# Mutating a nanobody against ribosomal protein bS16

A glutamate projected from a strand of the small ribosomal subunit protein bS16, where two different loops of a nanobody met its side chain. All structures and outcomes described here came from computation, and none from experiment.

Target sequence: MVRIRLRRVGAKKKPSYRIVVAPKEAPRDGRFIEILGYYNPRTEPETVEVKLDRAAYWLSVGAQPSEPVARMFRRLNLLDENGRPIPLSQDNAETQSNGDASAVSASAA

Starting nanobody: DVQLVESGGGLVQPGGSLRLSCAASGFTVIDYSMGWFRQAPGKEREFIGAIKGRERTLFYAVSEWGRFTISRDNSKNTLYLQMNSLRPEDTAVYYCAASRRDARYNAEPWDYWGQGTLVTVSS

A model of the two together, with the target as the first chain:
């Protein structure tokens, strides 16, 4: 079983975080399998970086995100509100509005 | 002959939603960092977020994180910004930008800019 969690990095008084895939038994600062991204709370505003295709892959094979990572992934539409993985499409277009542009695009297809 | 053309701006009531589009020509969007910026009247230009590369590496400014979603349609060579729960303080000109380099935020340089699309959120 693997987990997806934040790993603190950066200078002592300048914390930032990697989003990593790691074995369930690994220590927080120990071995990891893959870096999925980066979270920098020190930028204004704060920023997050995620390799969407890699994150979606690991979620699809059962990797368990920690609660902070799960919140990030729900906001990025990698997880639904029930914590289930959302498969990536070309444009992640599940969040369509019912507006005019949607109607025009459908007719052009 | 790189062009970025934004569309989808307009007037919307608070709490409403808009989807902005940025059609790219002259390059393939998967080879570039593509990002959204905005500039409210009297304020400095603000980075919203960006997508780069084939892995769709996504950067967000956290303050917009829960309300705005950036996506990319490679087959249409288009970048999108879905904006939900809009507030009057979201009123701004929204810009699409592109860079061949690893642009994460409002770091110079972004190589190409669209002309912008105005979003007005008012009651």

Numbering is sequential along each chain, without an antibody scheme. The glutamate, target Glu49, touched binder Thr57 and Phe59 in CDR2 and formed a salt bridge with Arg104 in CDR3. Backbone hydrogen bonds joined the binder's Glu55–Val62 stretch to the target's Glu46–Asp53 stretch, while framework Tyr60 and Trp65 rested against a target helix.

Each trial mutated the parent, meaning the best design so far, and only improvements were carried forward.

## Trial 1: Phe59→Arg, Arg104→His

The Phe59→Arg, Arg104→His variant was predicted to bind more tightly than the starting design and became the parent. Arg59 kept the phenylalanine's packing against target Glu49 and added a salt bridge, while His104 gave up the one from CDR3. The pose shifted, and binder Thr69 lost its hydrogen bond to target Asn77. Combining packing and charge in one side chain may have helped, but neither mutation was tested alone.

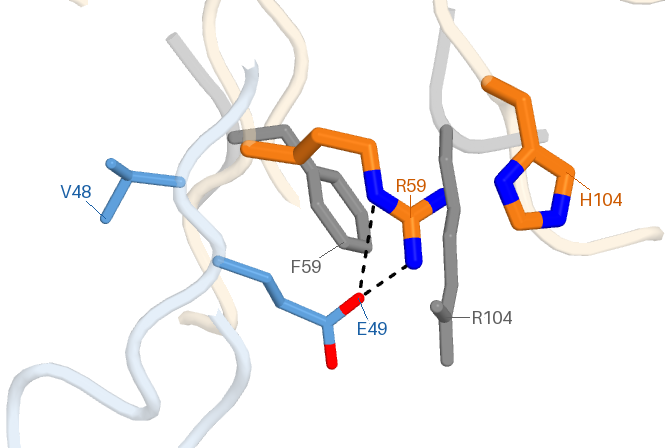
Phe59→Arg and Arg104→His by target Val48 and Glu49, with old side chains gray, new ones orange and target residues blue. Here and below, any dashes link polar atoms that lie close in one sampled model; the text goes by what most predictions agree on, which may be fewer bonds.

## Trial 2: Gly26→Ala, Glu55→Ala, Tyr112→Trp

Given Gly26→Ala, Glu55→Ala and Tyr112→Trp, the binder was expected to bind worse than the parent. Of the replaced residues, only Glu55 had steady contacts, bonding to the backbone of target Leu52 and Asp53 and lying against target Arg54. No reliable pose emerged to show what went missing.

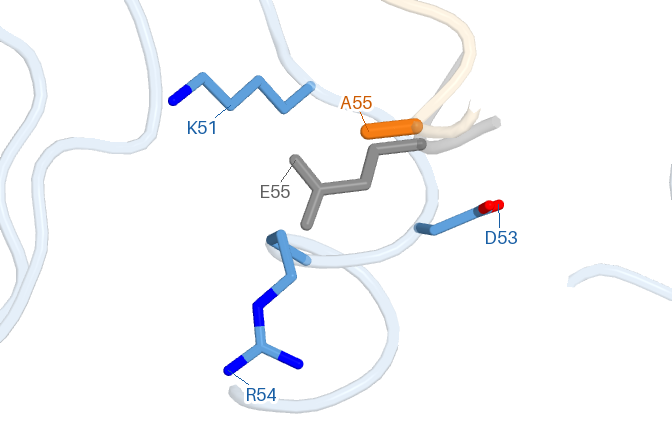
Glu55→Ala by target Lys51, Asp53 and Arg54.

## Trial 3: Glu55→His, Arg56→His

Adding Glu55→His and Arg56→His weakened predicted binding. In the parent's CDR2, Arg56 formed salt bridges with target Asp53 and Asp91. Histidine, shorter and mostly neutral, would probably struggle to replace them, although the variant could not be placed confidently and Glu55 changed too.

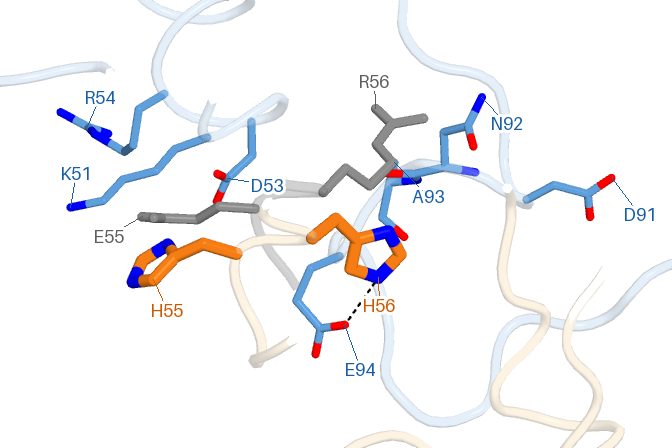
Glu55→His and Arg56→His by target Asp53, Arg54 and Asp91.

## Trial 4: Tyr105→Trp

Benchmarked against the parent, Tyr105→Trp ranked about equally for computed binding. This CDR3 tyrosine only grazed target Thr47, and the larger ring found no steady partner. The pose shifted and framework Arg72 met target Asp91, without evident benefit.

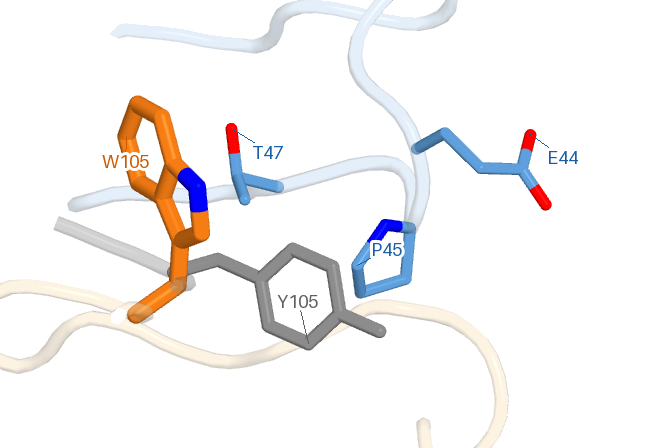
Tyr105→Trp by target Glu44, Pro45 and Thr47.

## Trial 5: Tyr105→Phe

The Tyr105→Phe mutation was roughly neutral for predicted affinity. In a shifted pose, Phe105 lay against target Glu49 and binder Glu55 reached target Lys51. The tyrosine hydroxyl therefore seemed dispensable in this parent.

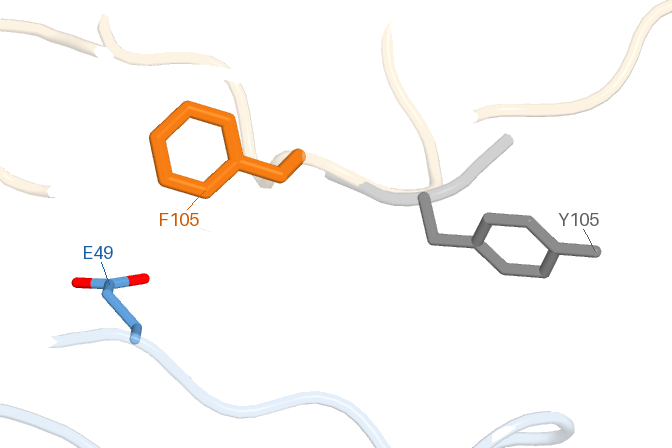
Tyr105→Phe by target Glu49.

## Trial 6: Asp31→Arg, Leu58→Tyr, Arg59→Asn

The variant with Asp31→Arg, Leu58→Tyr and Arg59→Asn was modelled to bind less tightly than the parent. Asp31 in CDR1 had no lasting contact. Tyrosine may have been too bulky where Leu58 met target Leu52, and asparagine lacked the charge to pair with target Glu49. With the pose uncertain, both explanations remained guesses.

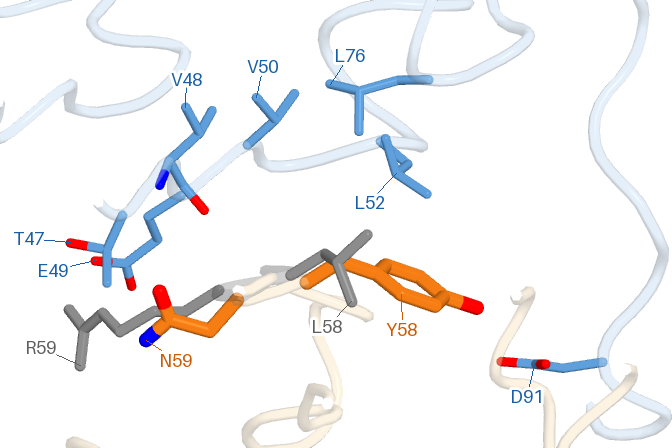
Leu58→Tyr and Arg59→Asn by target Glu49, Val50 and Leu52.

## Trial 7: Arg100→Glu

With Arg100→Glu, the binder was expected to bind much as the parent did. Neither side chain engaged the target steadily, which probably explains why CDR3 tolerated the charge reversal. Elsewhere, binder Leu58 gained contact with target Leu76, while binder Trp65 lost target Val48 and Met72.

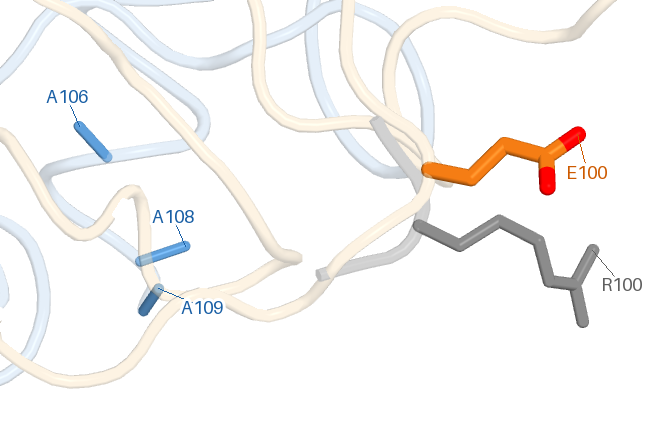
Arg100→Glu with target Ala106, Ala108 and Ala109.

## Trial 8: Glu55→Gly, Arg59→Phe

Introducing Glu55→Gly and Arg59→Phe made computed binding weaker, and no dependable pose was found. Glycine may have loosened a hydrogen-bonded stretch of backbone. Restoring phenylalanine, with Arg104 already gone, also left target Glu49 without either of its former positive partners.

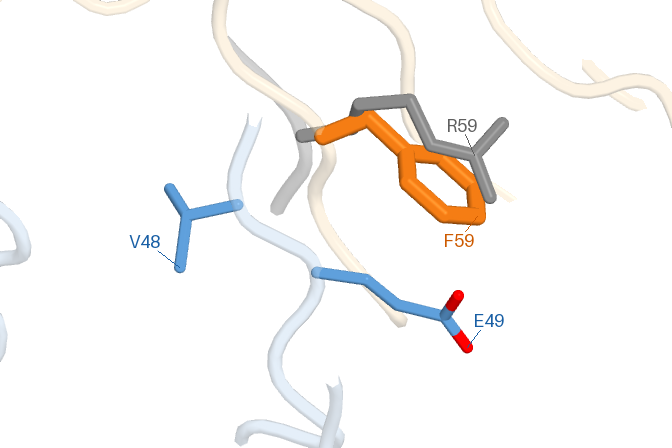
Arg59→Phe by target Val48 and Glu49.

## Trial 9: Leu58→Val

Compared with the parent, Leu58→Val ranked far higher for predicted binding and was carried forward. Valine kept the backbone hydrogen bonding to target Val50 and the contact with target Leu52, and it added packing against that same Val50. Its β-branched side chain favors extended strands, so it plausibly steadied the backbone pairing while fitting this hydrophobic patch more closely.

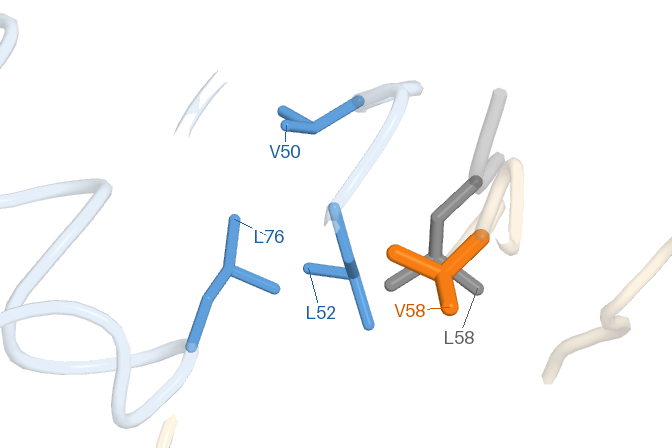
Leu58→Val by target Val50, Leu52 and Leu76.

## Trial 10: Ile30→Val, Arg56→Tyr, Arg59→Tyr

Together, Ile30→Val, Arg56→Tyr and Arg59→Tyr reduced modelled affinity. Tyr56 still held target Leu52 but lost the salt bridge to target Asp53 and the contacts with target Leu88 and Asp91. Binder Asn74 also lost its hydrogen bond to that Asp91. Position 59 still touched target Glu49 and position 30 stayed unengaged, making the loss of Arg56 the likeliest cause, though it was not isolated.

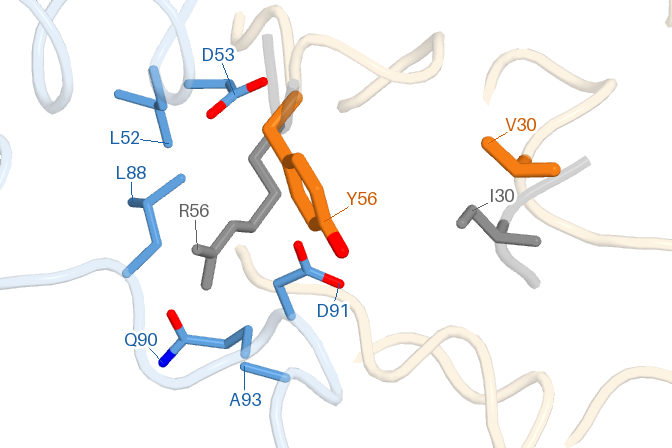
Arg56→Tyr and Ile30→Val with target Asp53, Leu88 and Asp91.

## Trial 11: Glu55→Lys, Arg56→Lys

The Glu55→Lys, Arg56→Lys variant was predicted to bind far less tightly than the parent, and its pose was unresolved. Lys55 may have been repelled by target Arg54. Lys56 preserved the charge facing target Asp53 but lacked arginine's broad, hydrogen-bonding guanidinium group.

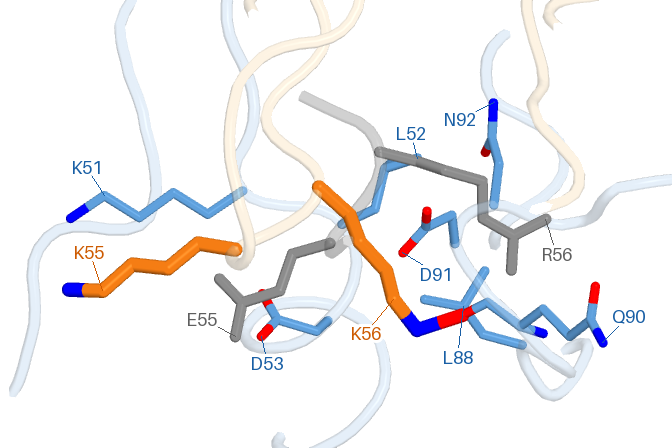
Glu55→Lys and Arg56→Lys by target Lys51, Asp53 and Asp91.

## Trial 12: Arg54→His, Glu55→Ala, Arg56→Glu

Given Arg54→His, Glu55→Ala and Arg56→Glu, the binder was expected to bind far worse. The binder's own Arg54 had only brushed target Asp53 and Glu94. Glu56 put an acid where arginine had met target Asp53 and Asp91, suggesting repulsion, but there was no trustworthy pose to confirm it.

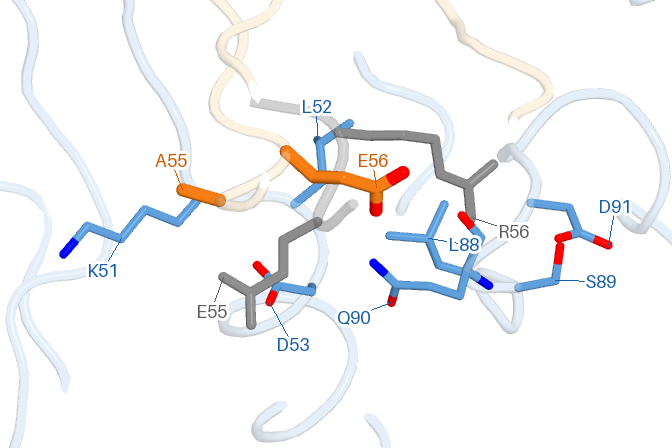
Glu55→Ala and Arg56→Glu by target Leu52, Asp53 and Asp91.

## Trial 13: Ile30→Arg, Ala103→Pro, Pro109→Asp

Adding Ile30→Arg, Ala103→Pro and Pro109→Asp tightened predicted binding, and all three entered the parent. None of these CDR1 and CDR3 positions touched the target steadily, before or after. However, binder Arg59 regained its salt bridge to target Glu49, absent in the preceding parent, and binder Tyr105 settled against target Thr43 and Glu44. Changing the prolines may have reshaped CDR3, but the contacts did not single out a mutation.

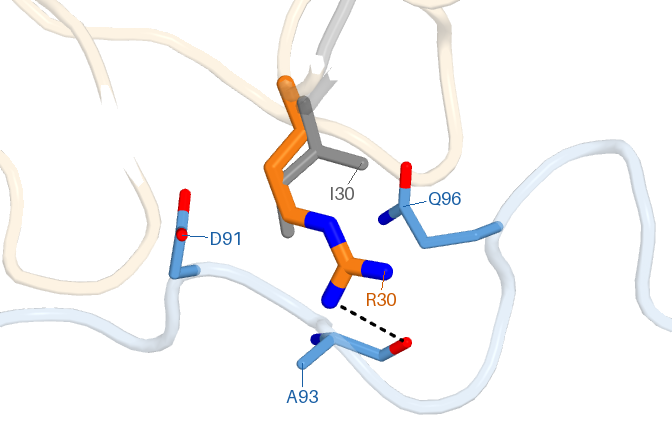
Ile30→Arg with target Asp91, Ala93 and Gln96.

## Trial 14: Tyr105→Ile

Against the new parent, Tyr105→Ile ranked about level for computed binding. Tyrosine had rested on target Thr43, Glu44 and Pro45, whereas isoleucine only skimmed that loop. This packing apparently contributed little.

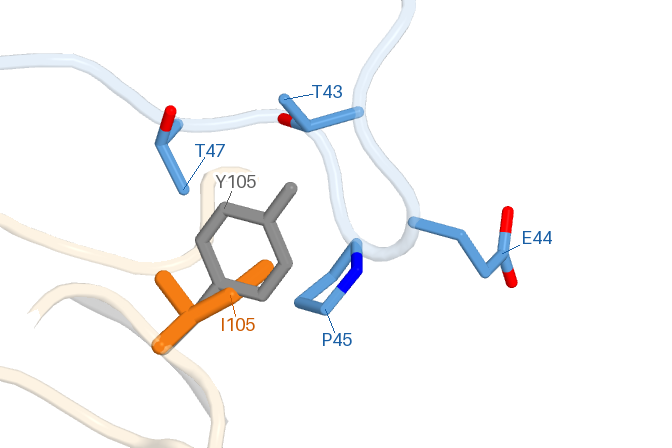
Tyr105→Ile by target Thr43, Glu44 and Pro45.

## Trial 15: Thr57→Gly, Arg59→Gln

The Thr57→Gly and Arg59→Gln mutations sharply reduced predicted affinity and left no convincing pose. Both original side chains had engaged target Glu49, and Arg59 also touched target Thr47. Glycine removed a packing side chain and glutamine removed the charge, so either could have hurt.

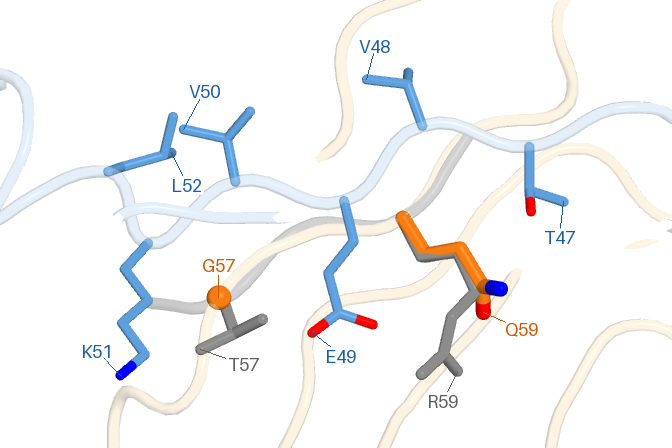
Thr57→Gly and Arg59→Gln, overlaid on the parent's pose, by target Thr47 and Glu49.

## Trial 16: Arg30→Ile, Val58→Leu, Pro103→Ala

The variant with the reversions Arg30→Ile, Val58→Leu and Pro103→Ala was modelled to bind far less tightly. Leu58 kept its backbone bonding but lost the packing against target Val50, mirroring trial 9. Positions 30 and 103 remained without stable contacts, though they may have contributed indirectly.

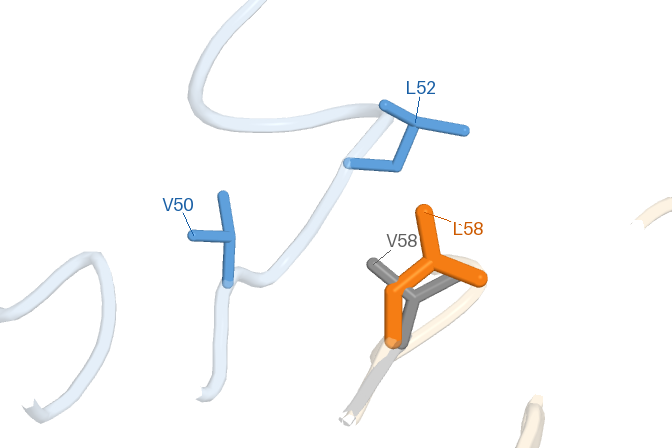
Val58→Leu by target Val50 and Leu52.

## Trial 17: Arg56→Gly, Tyr105→Asp

With Arg56→Gly and Tyr105→Asp, the binder was expected to bind far worse. Glycine removed a side chain that had reached target Leu52, Asp53, Leu88, Ser89 and Asp91, while Asp105 could have been repelled by target Glu44. The pose was too uncertain to separate these effects.

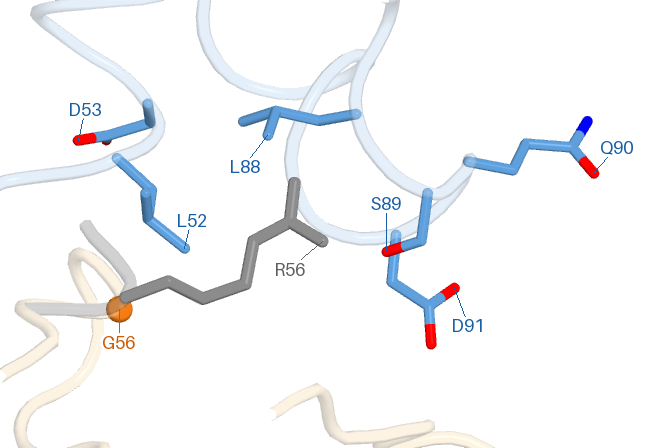
Arg56→Gly by target Asp53, Leu88 and Asp91.

## Trial 18: Arg30→Ile, Val58→Leu, Arg59→Phe

Introducing Arg30→Ile, Val58→Leu and Arg59→Phe made computed binding far weaker. Leu58 again gave up packing against target Val50, and Phe59 touched target Thr47 and Glu49 without a salt bridge. As the pose moved, binder Arg56 and Arg72 lost interactions with target Asp91, and binder Trp65 left target Leu76. The damage thus seemed to spread beyond the mutated positions.

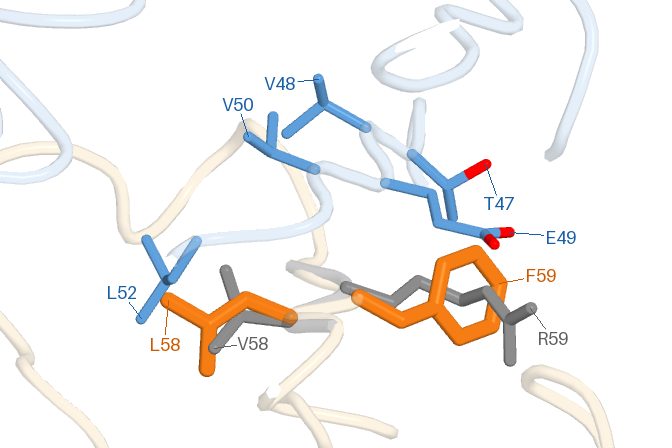
Val58→Leu and Arg59→Phe by target Glu49, Val50 and Leu52.

## Trial 19: Arg54→Asn, Glu55→Asp, Tyr105→Arg

Benchmarked against the parent, the Arg54→Asn, Glu55→Asp, Tyr105→Arg variant ranked far lower for predicted binding. Asp55 kept the charge yet lost the backbone bonds to target Leu52 and Asp53 and the contact with target Arg54. Binder Arg56 stopped packing against target Leu52, Asn54 had no steady partner, and Arg105 only grazed the target. Fraying at this end of the paired backbone was a plausible cause.

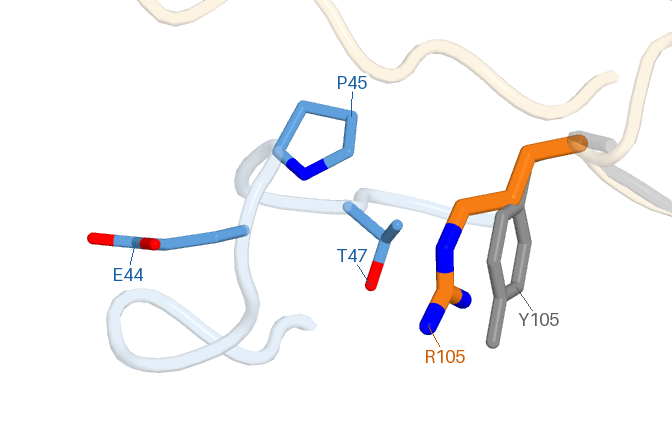
Tyr105→Arg by target Glu44, Pro45 and Thr47.

## The resulting design

The best design came from trial 13 and carried Ile30→Arg, Leu58→Val, Phe59→Arg, Ala103→Pro, Arg104→His and Pro109→Asp. It was predicted to bind far better than the start, with moderate confidence in the modelled interface.

Final nanobody: DVQLVESGGGLVQPGGSLRLSCAASGFTVRDYSMGWFRQAPGKEREFIGAIKGRERTVRYAVSEWGRFTISRDNSKNTLYLQMNSLRPEDTAVYYCAASRRDPHYNAEDWDYWGQGTLVTVSS

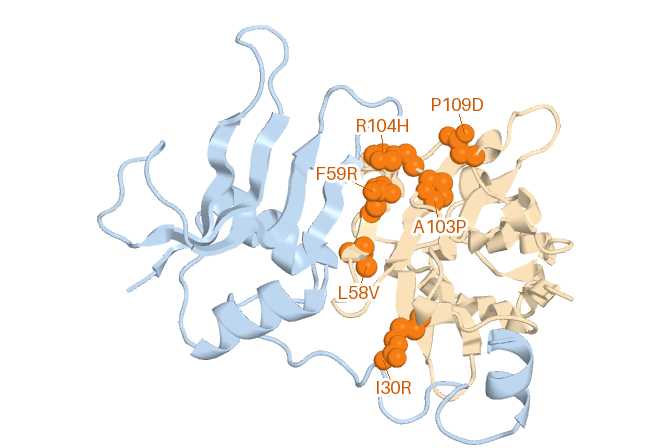
The final complex, with the target pale blue, the binder pale orange and the mutated side chains as orange spheres.

## What this target wants

The predictions favored a binder strand, positions 55 to 62, paired with the target's backbone. The clearest side-chain preference was for compact, β-branched Val58 against target Val50 and Leu52. Combined mutations also pointed to Glu55 beside target Arg54, Arg56 between target Asp53 and Asp91, and Arg59 at target Glu49.

In the framework, aromatic Tyr60 and Trp65 covered the helix around target Leu76, and Arg72 and Asn74 held target Asp91, although none was mutated. Binder position 100 tolerated a charge reversal, and position 105 accepted other large hydrophobic residues without gain.

The predictions argued against leucine at position 58 and disfavored variants that replaced Glu55, removed either Arg56 or Arg59, or put glycine into the paired strand.